Biochemist: The target is a PD-(D/E)XK nuclease family protein from Liberibacter, possibly just one domain of it: MFYKKHILVSGRIDQISISQKNIFIFEYKTHHHVPEEIECIPSSHIAQLSIYEKILKDSYPDKSLTCLLIYVSQPKIFIIPQDKLNKAFAEIETTIS

The starting design is a nanobody, numbered sequentially along its chain: QVQLQESGGGLVQAGGSLRLSCAASGRTSNINLMGWFRQAPGKEREFVATISGIDGGTYYTDSVKGRFTISRDNAKNTVYLQMNSLKPDDTAVYYCAALLIYYDGDDLSGAEIYWGQGTQVTVSS

Folding the sequences together gives this model.
Amino acid sequence: MFYKKHILVSGRIDQISISQKNIFIFEYKTHHHVPEEIECIPSSHIAQLSIYEKILKDSYPDKSLTCLLIYVSQPKIFIIPQDKLNKAFAEIETTIS
Amino acid sequence: QVQLQESGGGLVQAGGSLRLSCAASGRTSNINLMGWFRQAPGKEREFVATISGIDGGTYYTDSVKGRFTISRDNAKNTVYLQMNSLKPDDTAVYYCAALLIYYDGDDLSGAEIYWGQGTQVTVSS
Repeated sequence: MFYKKHILVSGRIDQISISQKNIFIFEYKTHHHVPEEIECIPSSHIAQLSIYEKILKDSYPDKSLTCLLIYVSQPKIFIIPQDKLNKAFAEIETTIS
Repeated sequence: QVQLQESGGGLVQAGGSLRLSCAASGRTSNINLMGWFRQAPGKEREFVATISGIDGGTYYTDSVKGRFTISRDNAKNTVYLQMNSLKPDDTAVYYCAALLIYYDGDDLSGAEIYWGQGTQVTVSS
């Protein structure tokens, strides 16, 4: 809601797919420095996804939402756990409130 | 467990057109996305276009919007990339990719990406 009003509209979701029960967010990264572990993913990449997730969750509260980061150069796929998304979003809320 | 076979690459003059095909075989029921990536000599692999097996949605990188069209024939498990108004900068090896998402019951248990062998597209001026 308030994110649509501020600066966070500058990024586009690369791909969303919506089914009856699920929403998938697919975010593609072309960086050739691919994180080895989920803990090495740049915090800005997680923050971006957390915002997308909250916007879509507000619009589709009855659907399950899954965020995938796809680093295309190796390739490597990360499924971002809900607790990491929640933590990143809470940090954003603290900053702007 | 998924095999991807690309075809349709070749040499073409600037302004020309090509149509790439990617046929998927094997365990295709779990394919959630199919798409095209490309890699020019000395450059990193970049995203070109995807089509969702879930809702048919498409997404394109900015440099190909309006020139390239991705489409899917679900009966044949085949994805196409129609490339029009080709430019020398489109010269690359084009790779088909398929993303599979797996569930253990209702819980997401993993995802895999499968790649084709690539097909060369060369655009001469």

How does it sit?

Structural biologist: It lies across the target's strands. CDR2 meets the target's Asp14 to Ser19, with hydrogen bonds to Gln15, Ser17 and the Ile18 backbone. CDR3 covers hydrophobic ground, including the target's Phe24, Phe26, Ile77 and Ile79, while the binder's framework residues Phe37 and Phe47 rest against the target's Tyr28. Every structure and binding effect here is computed, not measured.

Biochemist: What happens to the binder with tyrosine in place of Leu33, arginine in place of Tyr59 and leucine in place of Glu112?

Structural biologist: A large predicted loss. Leu33 normally touches the target's Gln15 and Phe26, Tyr59 lies against its Asp14 and Gln15, and Glu112 grazes its Ile77. The variant has no reliable placement, so its contacts cannot tell us which mutation matters.

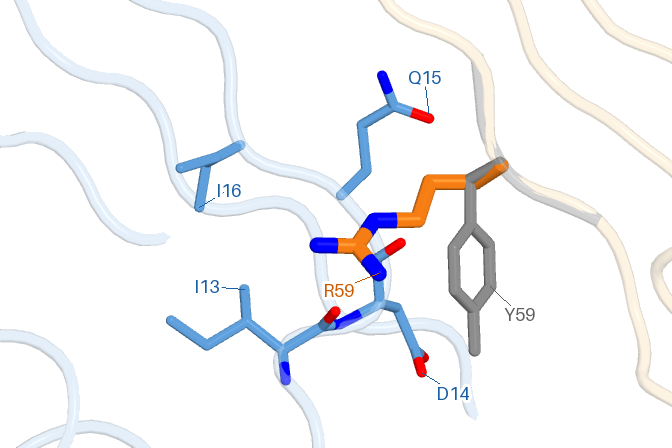
Arginine in place of Tyr59, overlaid on the earlier pose near target Asp14 and Gln15, with the old side chain gray, the new one orange and target residues blue. Dashes in these pictures mark polar contacts in a single prediction; only those that persist from model to model count as bonds in the text.

Biochemist: And arginine in place of Tyr59 alone?

Structural biologist: That is a predicted loss, again without a trustworthy pose. Arginine could in principle pair with the target's Asp14, but a flexible, charged chain probably substitutes poorly for a flat ring here.

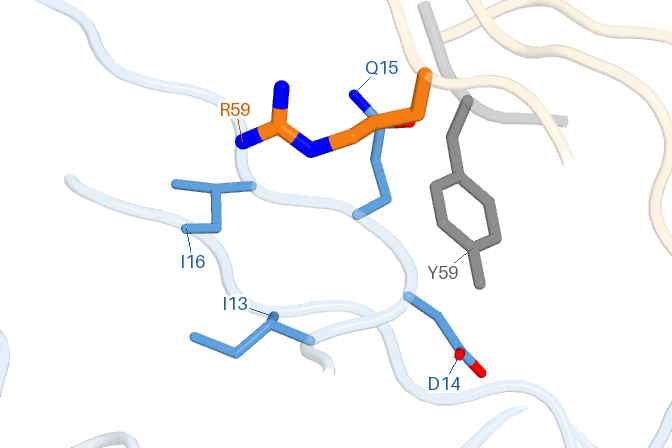
Arginine in place of Tyr59, beside target Asp14 and Gln15.

Biochemist: What about tryptophan in place of Gly57, valine in place of Leu99 and aspartate in place of Leu108?

Structural biologist: Together they give a predicted loss, and the docking becomes uncertain. Gly57 sits near the target's Gln15, Leu99 meets its Phe26, and Leu108 its Thr66 and Ile79. Crowding at 57, shorter reach at 99 or charge on a greasy surface could each contribute.

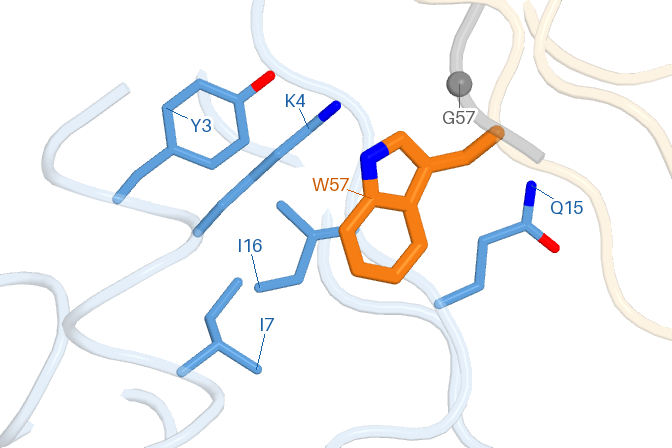
Tryptophan in place of Gly57, with target Tyr3, Lys4, Ile7, Gln15 and Ile16.

Biochemist: Suppose we have serine in place of Asp55, asparagine in place of Tyr59 and asparagine in place of Leu108.

Structural biologist: The prediction is a loss, with no dependable pose. In the parent sequence, Asp55 touches the target's Ser17 and hydrogen-bonds to its Ile18 backbone. This design alters that link while removing a ring and a hydrophobic side chain, and the effects cannot be separated.

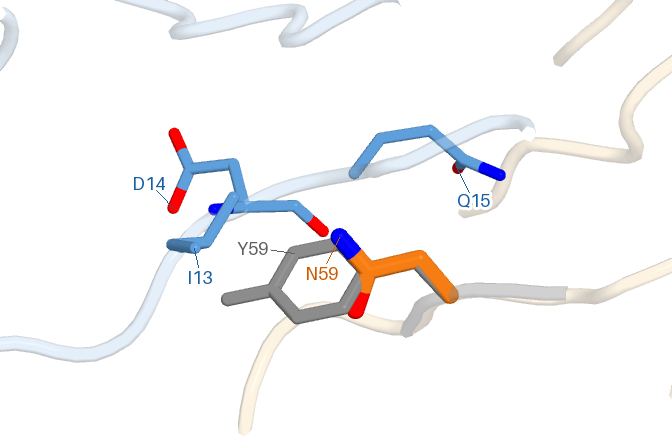
Asparagine in place of Tyr59, overlaid on the earlier pose near target Asp14 and Gln15.

Biochemist: How about alanine in place of Gly57, isoleucine in place of Thr58 and isoleucine in place of Tyr59?

Structural biologist: Another predicted loss, and the placement is unresolved. Thr58 has no lasting target contact to give up. Losing the ring beside the target's Asp14 and Gln15 is a plausible cause, though not an isolated one.

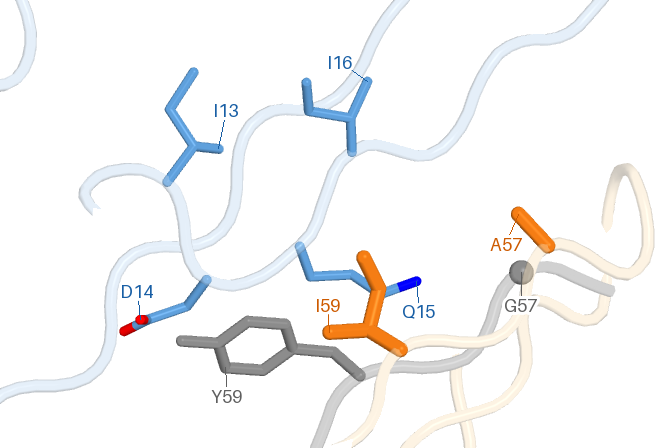
Isoleucine in place of Tyr59 and alanine in place of Gly57, near target Asp14, Gln15 and Ile16.

Biochemist: What does alanine in place of Gly57 do by itself?

Structural biologist: Predicted binding is essentially unchanged, so the parent sequence stays. Glycine brushes the target's Gln15, and alanine brushes both Gln15 and Ile16. A methyl group seems to fit without adding much, which points to the isoleucines, or the combination, in the previous design.

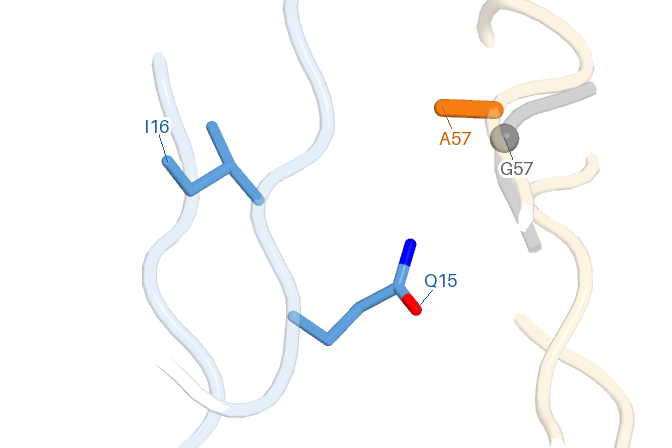
Alanine in place of Gly57, beside target Gln15 and Ile16.

Biochemist: And serine in place of Gly57?

Structural biologist: This brings a predicted gain and becomes the parent sequence. Where glycine hardly touched, Ser57 hydrogen-bonds to the target's Gln15 through both backbone and side chain, and also to the Ile16 backbone. Since alanine makes no difference, the hydroxyl is the likely reason. Elsewhere, the binder's Thr50 and Tyr59 pick up the target's Tyr28, while its Ile101 leaves the target's Phe26.

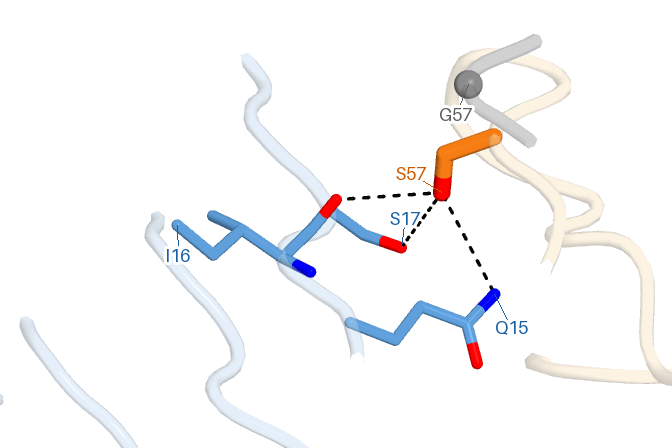
Serine in place of Gly57, with target Gln15, Ile16 and Ser17.

Biochemist: What comes of phenylalanine in place of Tyr59?

Structural biologist: No appreciable predicted change, and we keep tyrosine. Both rings lie against the target's Asp14, Gln15 and Tyr28, suggesting that the ring does the work and its hydroxyl is dispensable.

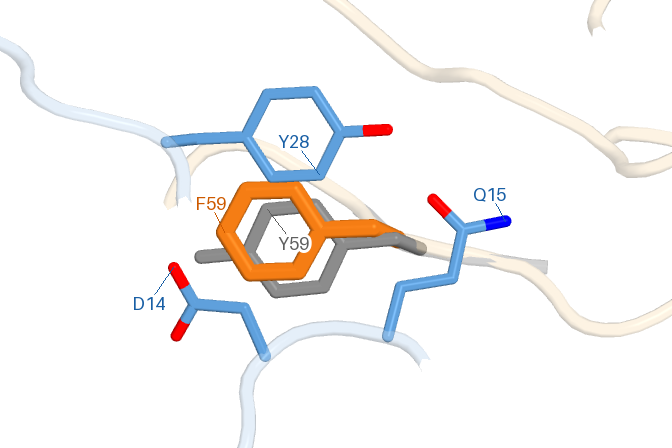
Phenylalanine in place of Tyr59, with target Asp14, Gln15 and Tyr28.

Biochemist: Take isoleucine in place of Leu99 with valine in place of Leu108.

Structural biologist: The pair yields a predicted gain, and both enter the parent sequence. Position 99 moves from the target's Ile77, its partner in the serine design, to Phe26 and Ile70. Position 108 keeps the target's Thr66 and trades Ile79 for Phe24. These beta-branched side chains may fit the hydrophobic surface better, but neither can be credited alone.

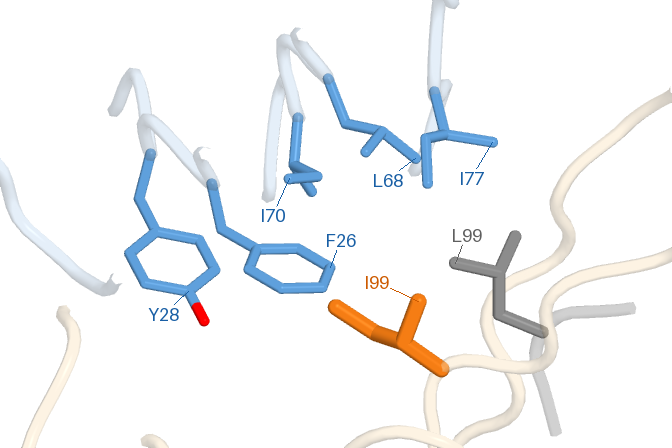
Isoleucine in place of Leu99, among target Phe26, Tyr28, Leu68, Ile70 and Ile77.

Biochemist: What about aspartate in place of Asn30, leucine in place of Ile101 and proline in place of Ala111?

Structural biologist: A gain is predicted, and all three are carried forward. Leu101 retains the target's Phe24 and Leu68 and adds Ile79. Pro111 meets the target's Ile77 and Ile79, as alanine did, and may stiffen CDR3. Position 30 has no persistent contact either way. Better packing is a reasonable inference for the set as a whole.

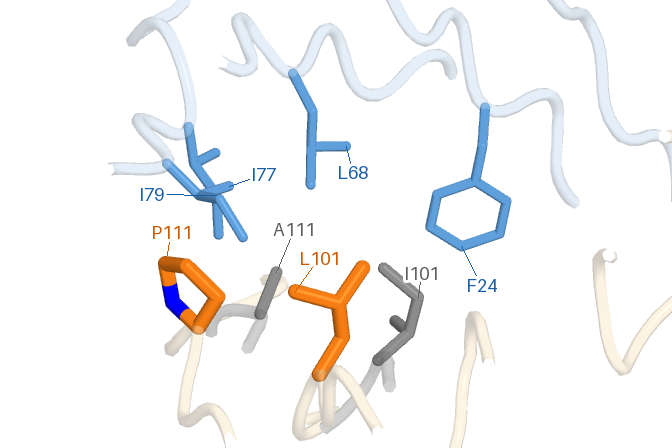
Leucine in place of Ile101 and proline in place of Ala111, with target Phe24, Leu68, Ile77 and Ile79.

Biochemist: And threonine in place of Ser57 with isoleucine in place of Val108?

Structural biologist: They produce a predicted loss. Thr57 keeps the bonds to the target's Gln15 but exchanges the Ile16 backbone for Ser17. Ile108 touches the target's Phe24 as well as Thr66, where valine in the parent sequence now meets only Thr66. The missing backbone bond may matter, although either extra methyl group could be responsible.

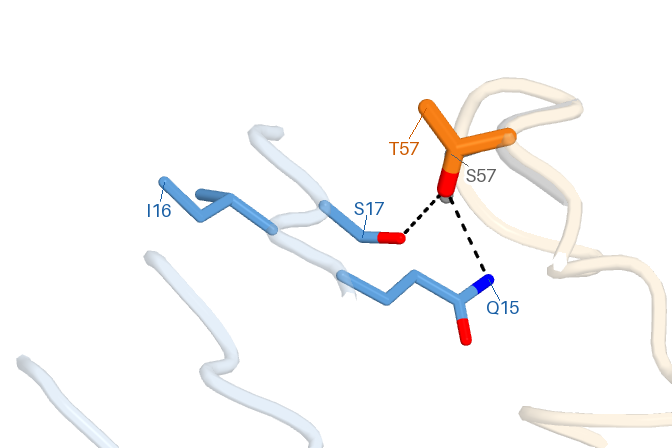
Threonine in place of Ser57, with target Gln15, Ile16 and Ser17.

Biochemist: How does proline in place of Ile51 with glycine in place of Thr58 fare?

Structural biologist: The predicted loss is large. Both original residues only skim the target's Gln15. Pro51 also skims its Tyr28, and Gly58 makes no stable contact. Yet the pose shifts, and the binder's Thr50 and Ser52 lose their hydrogen bonds to the target's Tyr28 and Ser17. Proline restricts a backbone and glycine loosens it, so CDR2 may be distorted.

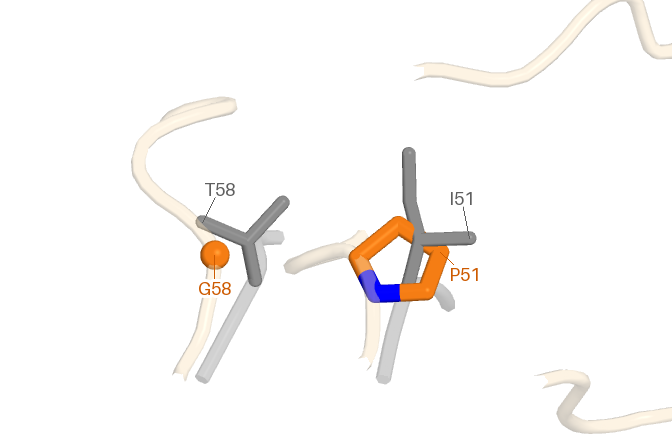
Proline in place of Ile51 and glycine in place of Thr58, with the old binder overlaid on the new pose and no target residue near enough to draw.

Biochemist: What follows from methionine in place of Tyr103, alanine in place of Pro111 and phenylalanine in place of Ile113?

Structural biologist: A substantial predicted loss. Met103 still meets the target's Phe24. Ala111 lets go of the target's Ile77 and only grazes Ile79, while Phe113 engages its Pro75 and Ile77, where isoleucine just brushed Pro75. The bigger ring may displace the loop, but the contacts don't explain so large a drop.

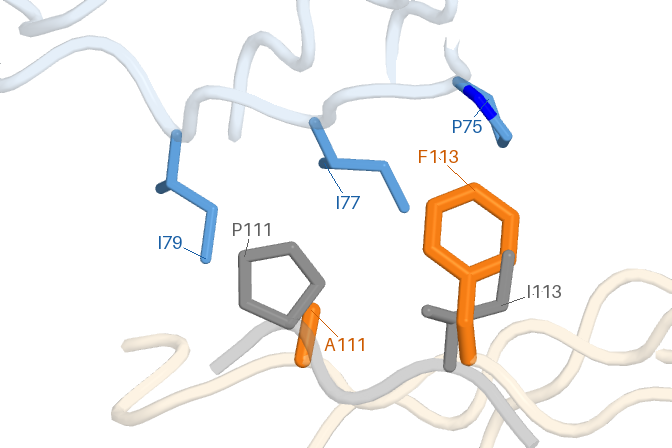
Phenylalanine in place of Ile113 and alanine in place of Pro111, with target Pro75, Ile77 and Ile79.

Biochemist: Consider asparagine in place of Asp55 and valine in place of Ile99.

Structural biologist: Here the prediction is a large loss, with no credible pose. In the parent sequence, Asp55 hydrogen-bonds to the target's Ser17 and Ile18 backbone, and Ile99 touches its Ile77. Asparagine drops the charge and swaps an acceptor for a donor, while valine has less reach. Either could matter.

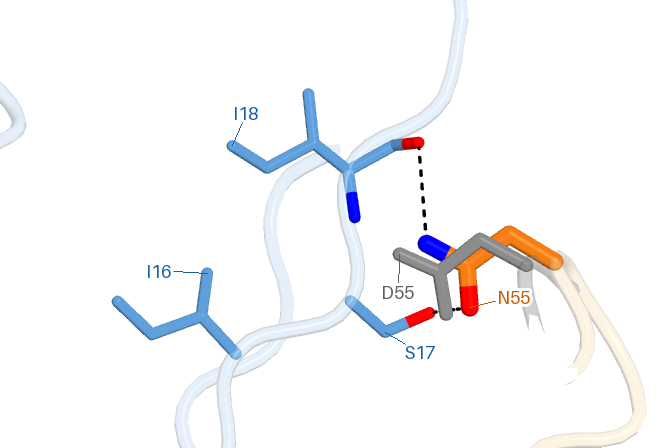
Asparagine in place of Asp55, beside target Ile16, Ser17 and Ile18.

Biochemist: What about tryptophan in place of Tyr59?

Structural biologist: It gives a predicted loss. Tryptophan keeps the target's Tyr28 and reaches Val72, but abandons Asp14 and Gln15. The binder's Phe47 also slides off the target's Tyr28. The double ring seems too large to sit as tyrosine or phenylalanine does.

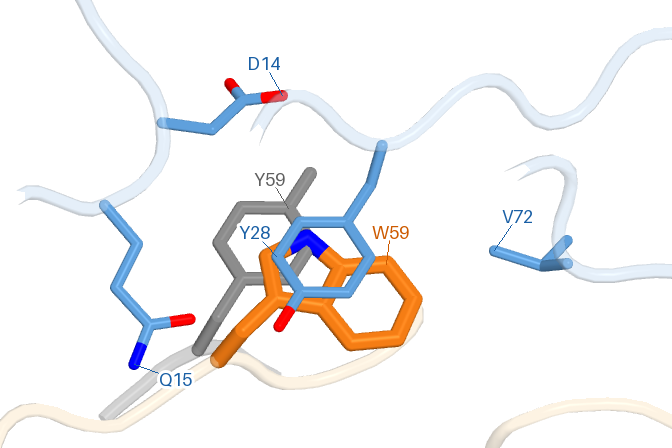
Tryptophan in place of Tyr59, with target Asp14, Gln15, Tyr28 and Val72.

Biochemist: And lysine in place of Ser52, methionine in place of Ile54 and leucine in place of Tyr59?

Structural biologist: A heavy loss is predicted, and the binder cannot be placed with confidence. The mutations replace Ser52, which hydrogen-bonds to the target's Ser17, Ile54, which meets its Ser19 and Phe24, and the ring at 59. Disturbing so much of CDR2 probably undermines the fit, though the individual shares are unknown.

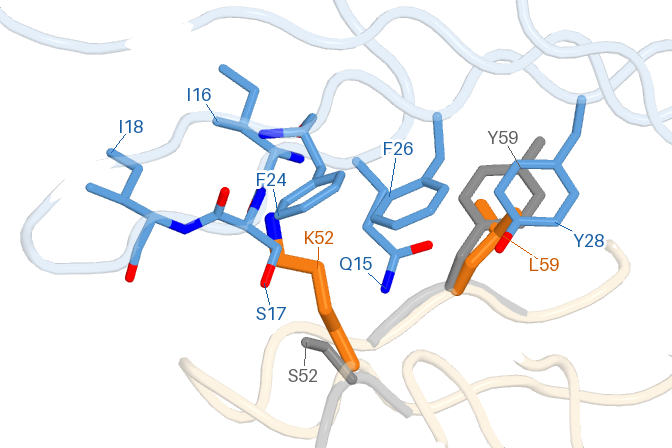
Lysine in place of Ser52 and leucine in place of Tyr59, overlaid on the earlier pose near target Gln15, Ser17, Phe24 and Tyr28.

Biochemist: Which design comes out best overall?

Structural biologist: The one carrying Asp30, Ser57, Ile99, Leu101, Val108 and Pro111. It shows a large predicted gain over the start, with a moderately confident interface: QVQLQESGGGLVQAGGSLRLSCAASGRTSDINLMGWFRQAPGKEREFVATISGIDGSTYYTDSVKGRFTISRDNAKNTVYLQMNSLKPDDTAVYYCAAILLYYDGDDVSGPEIYWGQGTQVTVSS

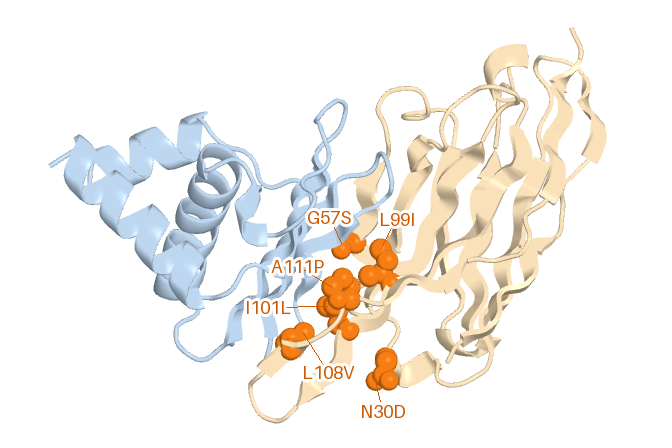
The final complex, with the target pale blue, the binder pale orange and side chains that differ from the start as orange spheres.

Biochemist: So what does this target want from a binder?

Structural biologist: The predictions favor short polar side chains along the target's Gln15 to Ile18 strand: the binder's Ser52, Asp55 and especially Ser57, the only mutation to give a predicted gain alone. At binder position 59 they favor tyrosine or phenylalanine against the target's Asp14, Gln15 and Tyr28, with the binder's Phe47 and Thr50 also holding Tyr28. Over the target's Phe24, Thr66, Leu68, Ile77 and Ile79, they favor compact hydrophobic residues in CDR3, namely Ile99, Leu101, Val108 and Pro111, alongside Tyr103.

They argue against arginine or tryptophan at binder position 59. With less certainty, because these mutations come in groups, they also disfavor anything larger than serine at 57, replacing Asp55, polar residues at 108, valine at 99, and proline at 51 paired with glycine at 58.